Editing a minibinder against a Nocardia nuclear transport factor 2 family protein

The target is a nuclear transport factor 2 family protein from Nocardia, possibly just one domain of it. The binding site is mostly beta strand, with a few loop residues at its edges.

Target sequence: MTIDDIVYVWICARLDADGGPVVDLFQSDPWEGDDGDGIVGRTIESWWESLSFDGITPAEPGALVDITAVDDLLRVCGYQRLNDWITRTGRSGQTVHSADGQIRIEDIR

Starting binder, 69 residues: SSIDPVRFKDIAEVAIRKARELKEQGNKEEVKRVVKRFLSFVETMVDIGLIEIEPDDYELLEELKRIAQ

Predicted complex (target, then binder):
């Protein structure tokens, strides 16, 4: 197994227009900063896949993405997160969590 | 955070490529689903400030809508 057998992804977790949690993964090409800085940038190469938990919509307006459940879903699907979630909230109150991640080619389902 | 914003053109071109691939496979319902999801994604990304759409790049949204017709 070699480092060349890795697919890098940019991960975005949010509630979609139908109110269900979705995780969009874009194949990325990240680069690292100086020693200890980790990933400091990336470009987007493809729309790799989209994950969702089920067909169940959130029960309440204003529901938040359950980021622990997102991490569990990513792990079950073979993804490893490479840095902390960054959370952004827009004027509408919508919240998105993003992070960099990877999957080994042998673990792609 | 030091994470750079994502350029709209890059993600839109990726979405167009995906939608065209699905259309070539004859999967018309999946094309519509993917386009709907991407339009919702873009709306959210603009709202949170991660994406800005340049005037010249709105044609990419119109192309996506045409693919899904």
């Amino acid at each position: 197994m070699t480092i060349d057998d890795i697919v890098y992804v940019w991960i975005c977790a949010r509630l979609d227009a139908d109110g269900g949690p979705v995780v969009d993964l874009f194949q990325s090409d990240p680069w690292e900063g100086d020693d200890g800085d980790g990933i400091v940038g990336r470009t987007i190469e493809s729309w790799w896949e989209s994950l969702s938990f089920d067909g169940i919509t959130p029960a309440e307006p204003g529901a938040l993405v359950d980021i622990t459940a997102v991490d569990d879903l990513l792990r079950v699907c073979g993804y490893q997160r490479l840095n902390d979630w960054i959370t952004r909230t827009g004027r509408s109150g919508q919240t998105v969590h993003s992070a960099d991640g990877q999957i080994r080619i042998e673990d792609i389902r | 955070s030091s994470i750079d914003p994502v350029r709209f053109k890059d993600i839109a071109e990726v979405a167009i490529r995906k939608a065209r691939e699905l259309k070539e496979q004859g999967n018309k319902e999946e094309v519509k689903r993917v386009v709907k999801r991407f339009l919702s994604f873009v709306e959210t990304m603009v709202d949170i400030g991660l994406i800005e759409i340049e005037p010249d790049d709105y044609e990419l949204l119109e192309e996506l809508k045409r693919i899904a017709q």

The binder meets the site with an N-terminal strand, two helices and a loop. Every structure and outcome here is computed, and none is a lab measurement. Each variant is built on the best design so far and compared with it.

1. The first edit is I3K, in the binder's strand, where isoleucine rests against target R42 and I86. The sequence containing I3K is predicted to bind about as tightly as the start. Lysine makes no lasting contact, which suggests the original packing contributes little. The starting design stays.

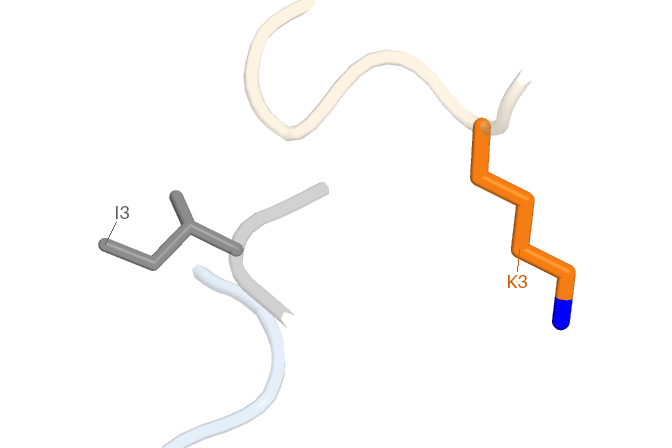
I3K, with the old binder overlaid on the new pose, the old side chain gray and the new one orange; target residues are blue in these close-ups, but none is near enough to appear here. These views use one predicted model apiece and draw its polar contacts as dashes; some don't hold up in repeat predictions, and the text doesn't count them.

2. T44S removes a methyl group in the second helix, where threonine touches target R14 and Q94 and hydrogen bonds to Q94. This edit helps predicted binding. Serine keeps the hydrogen bond without the packing, and binder D47 now bonds to Q94 too. A smaller side chain may let polar groups settle more comfortably around that glutamine. T44S is carried forward.

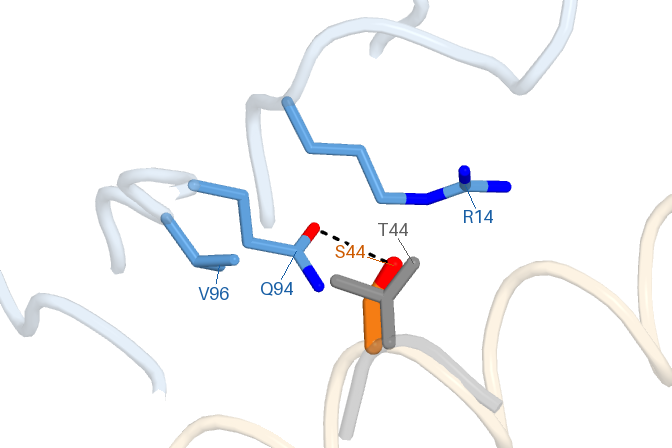
T44S beside target R14, Q94 and V96.

3. P5I+V31L changes the strand and the second helix, at two positions with no stable target contact. In the model, the pair appears to enhance binding. Binder I5 lies against target W31 and pairs its backbone with V40 and R42, while binder L31 makes no contact. Binder D4 also gains a salt bridge to target R42, and binder V6 packs against the same arginine. Proline lacks the amide hydrogen used in strand pairing, so replacing it is a plausible explanation, though neither edit is tested alone. Both are kept.

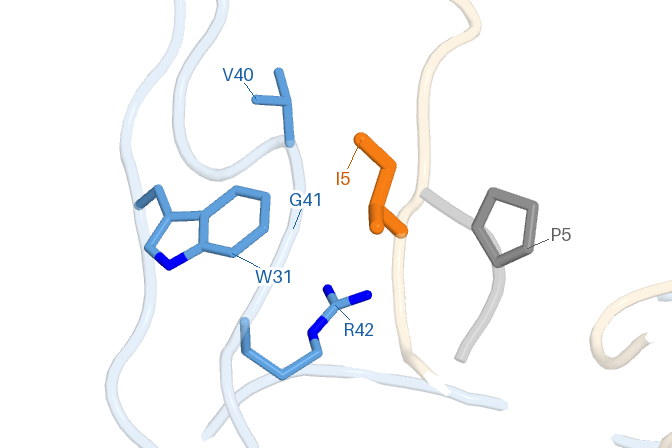
P5I with target W31, V40, G41 and R42.

4. I3K returns in this new background, where the isoleucine sits against target V40. Predicted binding is essentially unaffected. Lysine only grazes V40, and binder D4 picks up contact with target R88. The side chain at position 3 again seems to matter little, and the edit is not adopted.

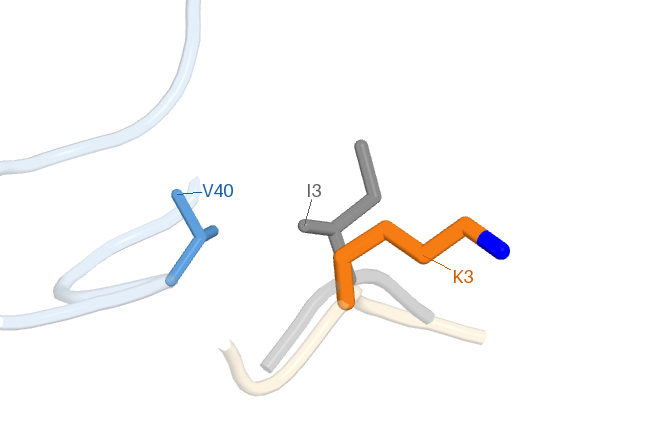
I3K next to target V40.

5. In V6N+S44L, the binder's valine starts out against target W10, R42 and I44, and its serine is hydrogen bonded to target Q94. The sequence containing both edits is predicted to bind much more loosely. Asparagine hardly reaches the valine's partners, and leucine trades the hydrogen bond for packing on target R14, Q94 and V96. Binder I5 also loses its strand pairing. Either lost hydrophobic contact or crowding near Q94 could be responsible, and both edits are dropped.

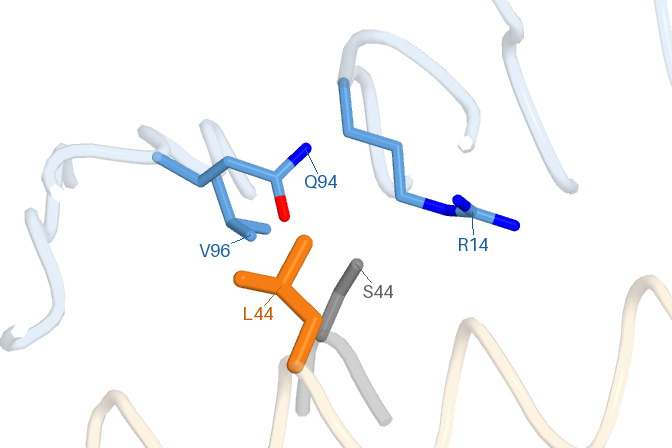
S44L among target R14, Q94 and V96.

6. V6E alone puts a charge in place of that valine, which contacts target W10, R42 and I44. It hurts predicted binding badly. The pose shifts, glutamate finds no stable partner, and binder D4 loses its salt bridges to target R42 and R88. As with asparagine, the likely problem is a polar group facing the greasy surface of W10 and I44. Valine stays.

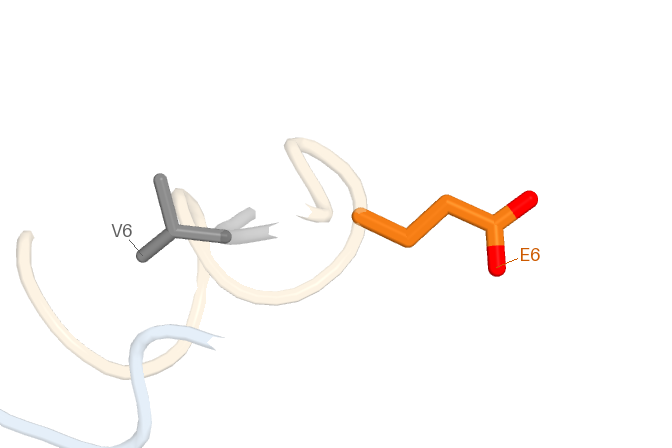
V6E, with the old binder overlaid on the new pose and no target residue near enough to draw.

7. A15M lengthens a first-helix alanine that touches target W48. In the model it appears to impair binding severely. Methionine contacts target W47 instead, while binder I3 leaves target V40 and binder I5 loses its backbone pairing. Extra bulk here may change how the helix sits, disturbing the strand in turn. The edit is discarded.

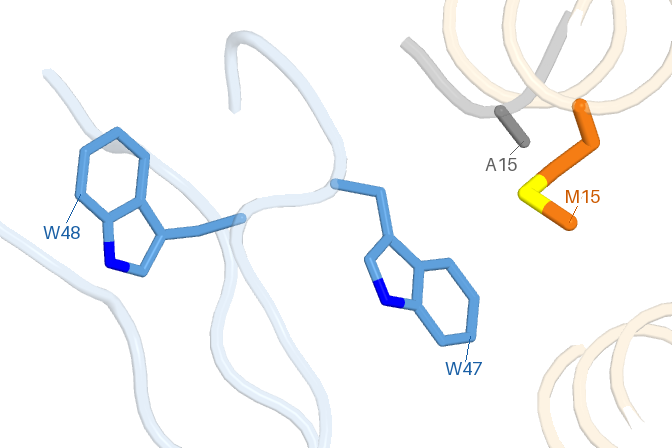
A15M with target W47 and W48.

8. R17I replaces a first-helix arginine that hydrogen bonds to the backbone of target E45 and S46. Predicted binding stays about the same. Isoleucine makes no lasting contact, and binder A15 gains one with target W47. The arginine's bonds may be worth little because water can satisfy the same groups. The best design so far is unchanged.

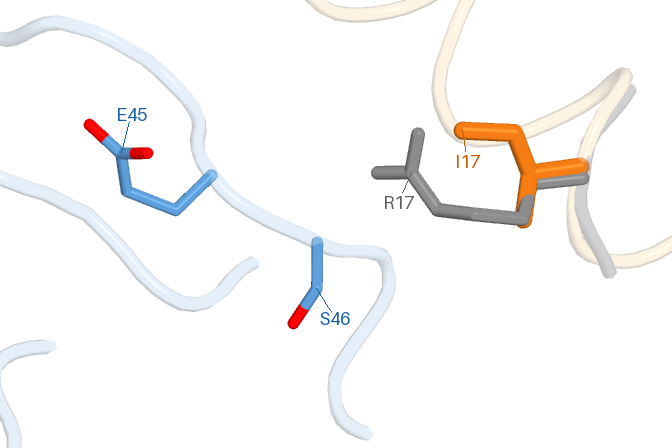
R17I near target E45 and S46.

9. D4E adds a methylene to a strand aspartate that forms salt bridges with target R42 and R88 and a backbone hydrogen bond with V40. The sequence containing D4E is predicted to bind more loosely. Glutamate keeps the R88 bridge and hydrogen bonds to target W10 and S98, but gives up R42 and V40. Binder F41 and L50 also lose contact with target R14 and R88, respectively. The shorter side chain seems to fit this pose better, so aspartate stays.

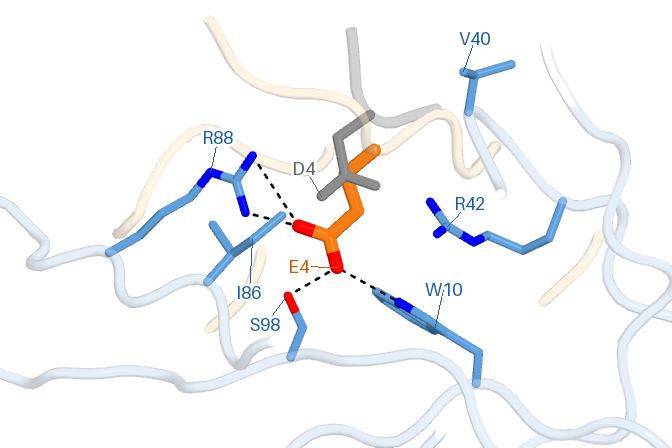
D4E with target W10, V40, R42, I86, R88 and S98.

10. I48M swaps a branched side chain for a flexible one in the second helix, where isoleucine nestles against target R88, G90 and V96. This hurts predicted binding a great deal. Methionine keeps V96 but otherwise moves over to target Q94 and T95, and binder I5 loses its strand pairing. Both residues are hydrophobic, so shape is probably what counts. Isoleucine is retained.

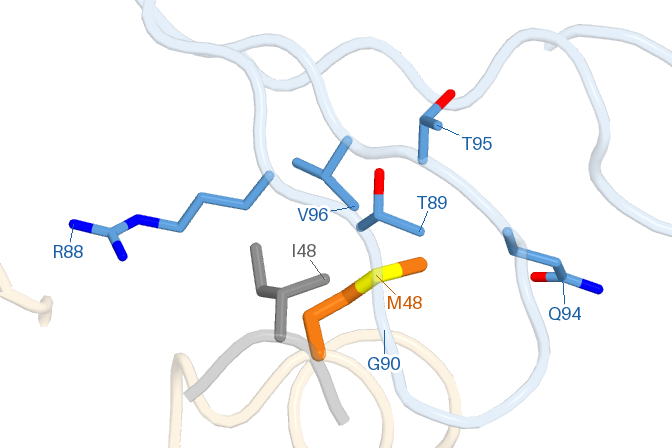
I48M with target R88, T89, G90, Q94, T95 and V96.

11. I3L moves the branch point of the side chain lying against target V40. It appears to leave modeled binding unaffected. Leucine only brushes V40, which fits the tolerance seen with lysine. The edit is not carried forward.

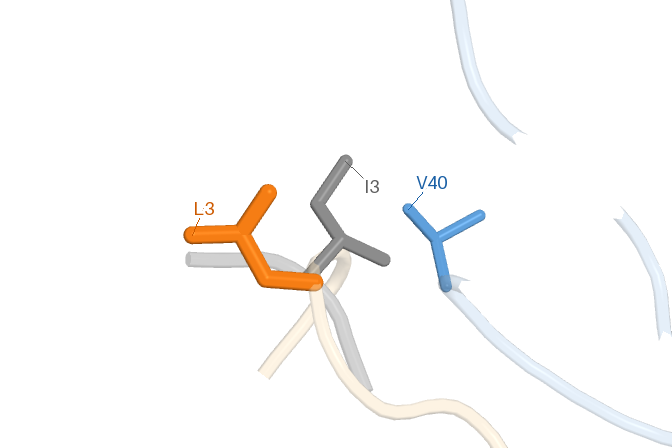
I3L beside target V40.

12. A15V adds two methyl groups to the alanine that touches target W48. Predicted binding suffers heavily. Valine holds no target contact, binder I5 again comes unpaired, and binder R37 ends up near the like charge of target R14. Valine is a poorer helix former than alanine, but methionine is a good one and fares badly too, so size is the more likely common cause. Alanine stays.

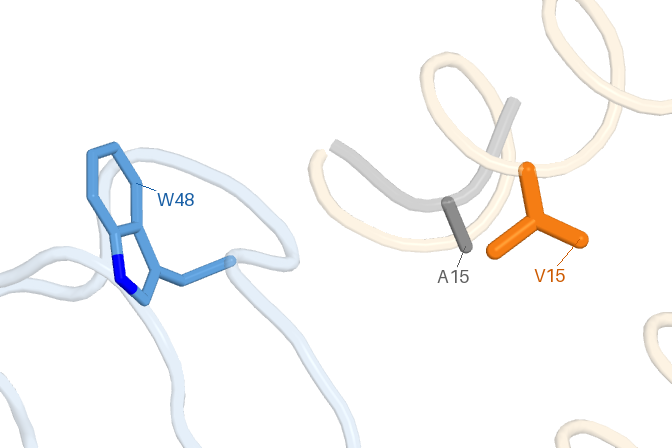
A15V near target W48.

13. D4Q+D47S neutralizes two binder aspartates. D4 bridges target R42 and R88, while D47 lies on target G90 and hydrogen bonds to R91, S92 and Q94. The sequence containing this pair is predicted to bind far more loosely. Glutamine keeps neither salt bridge and bonds to target W10, serine scarcely reaches the loop, and binder I5 loses its pairing. Serine's short reach may explain part of the loss, but the two effects cannot be separated. Neither edit is kept.

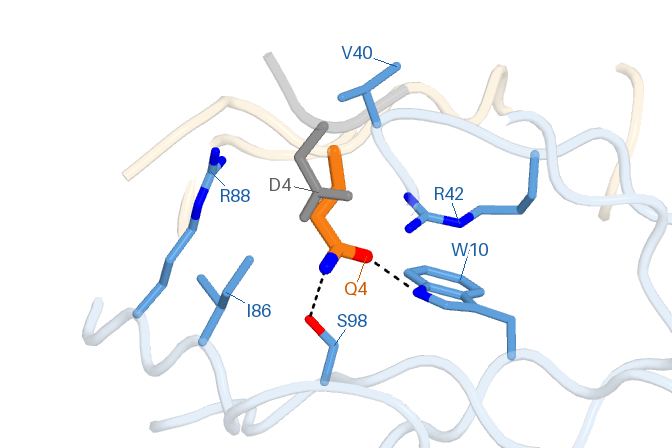
D4Q with target W10, V40, R42, I86, R88 and S98.

14. K18L replaces a first-helix lysine that hydrogen bonds to the backbone of target W48. It neither helps nor hurts predicted binding. Leucine makes only glancing contact with W48, so the lysine's bond looks dispensable. The best design so far stands.

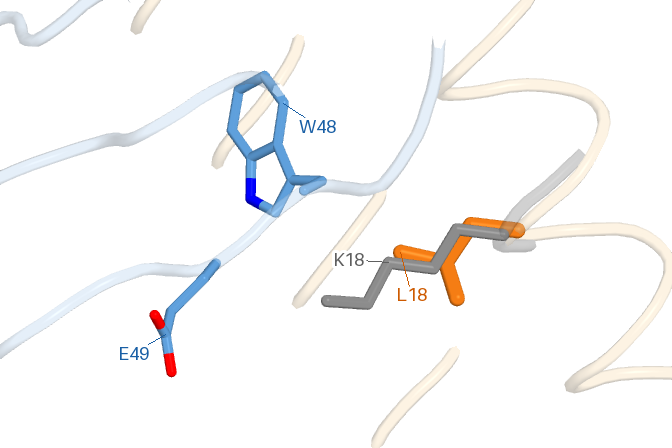
K18L near target W48 and E49.

15. K18W puts a large aromatic ring in place of the same lysine and its bond to target W48. Modeled binding appears unchanged. The tryptophan does stack up against W48, and binder D47 gains a backbone hydrogen bond with target R91. Position 18 is probably peripheral enough that added contact buys little. Lysine stays.

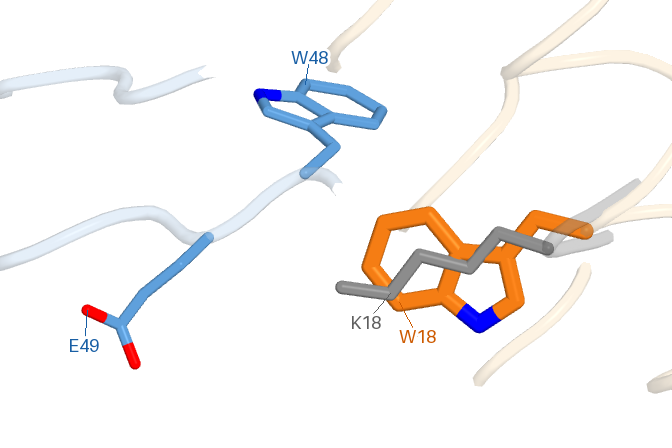
K18W near target W48 and E49.

16. V14Q makes a first-helix position polar, where valine rests on target S46, W47 and W48. Predicted binding improves. Glutamine still lies against W47 and also hydrogen bonds to its backbone. The pose shifts and the strand changes register: binder I3 now pairs with target V40 and R42 and touches W31, while binder I5 pairs with target R42 and I44. The gain could come from the new hydrogen bond, the rearranged strand, or both. V14Q is carried forward.

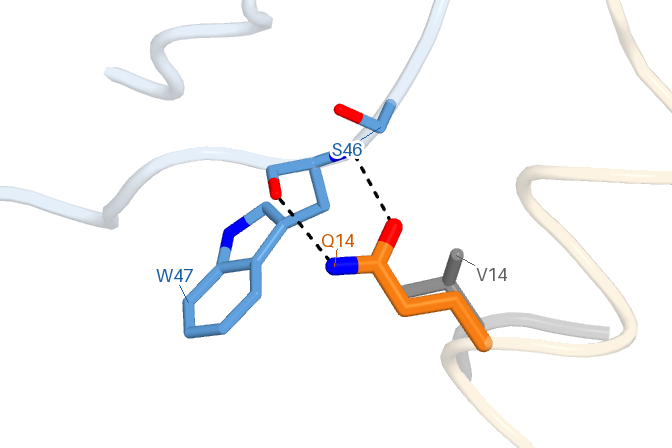
V14Q with target S46 and W47, the old binder overlaid on the new pose.

17. D4F replaces the aspartate that still bridges target R42 and R88 in the shifted pose. The sequence containing D4F is predicted to bind with about the same tightness. Phenylalanine settles on target W10 and I44, the patch binder V6 covered earlier, while binder I5 loses contact with target W31. Hydrophobic packing may make up for the lost salt bridges in this register. The edit is not adopted.

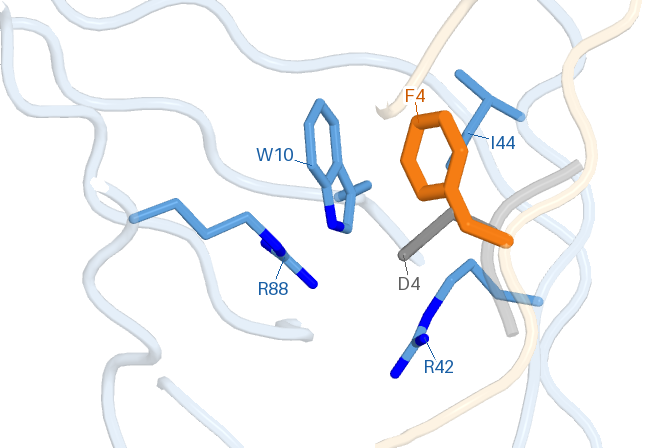
D4F with target W10, R42, I44 and R88.

The best design overall is T44S+P5I+V31L+V14Q. It is predicted to bind far better than the start, and its modeled interface is a confident one.

Final binder: SSIDIVRFKDIAEQAIRKARELKEQGNKEELKRVVKRFLSFVESMVDIGLIEIEPDDYELLEELKRIAQ

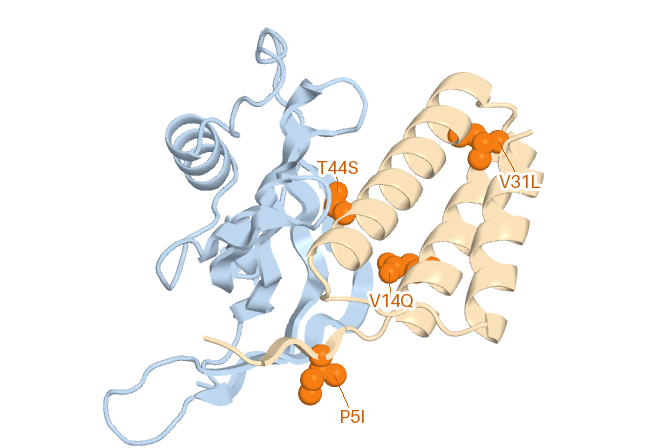
The final complex, with the target pale blue, the binder pale orange and the side chains that differ from the start as orange spheres.

So what does this target want? The predictions favor a binder strand that pairs with the backbone of target V40, R42 and I44, with isoleucine rather than proline at binder position 5, though that edit is only seen alongside V31L. Most of the large predicted losses disturb this pairing, even when the edit is far away. They also favor a nonpolar side chain against target W10 and I44, supplied by binder V6 before the register shift. At binder position 4, aspartate reaches target R42 and R88 and does better than glutamate in the earlier pose, while phenylalanine is tolerated in the later one.

On the helices, the predictions favor glutamine at binder position 14 against target W47, a small alanine at 15, serine at 44 bonding to target Q94, and isoleucine at 48 against target R88, G90 and V96. Binder D47 holds the target's R91 and S92 loop and looks worth keeping, although it is never changed alone. Binder I11 and F41 on target F26, and binder R37 bridging target D24, also form part of the final interface but go untested.

Binder positions 3, 17 and 18 tolerate the edits tried, all before the register shift. The changes the predictions argue against are polar residues at binder position 6 in the earlier pose, extra bulk at 15, and methionine at 48.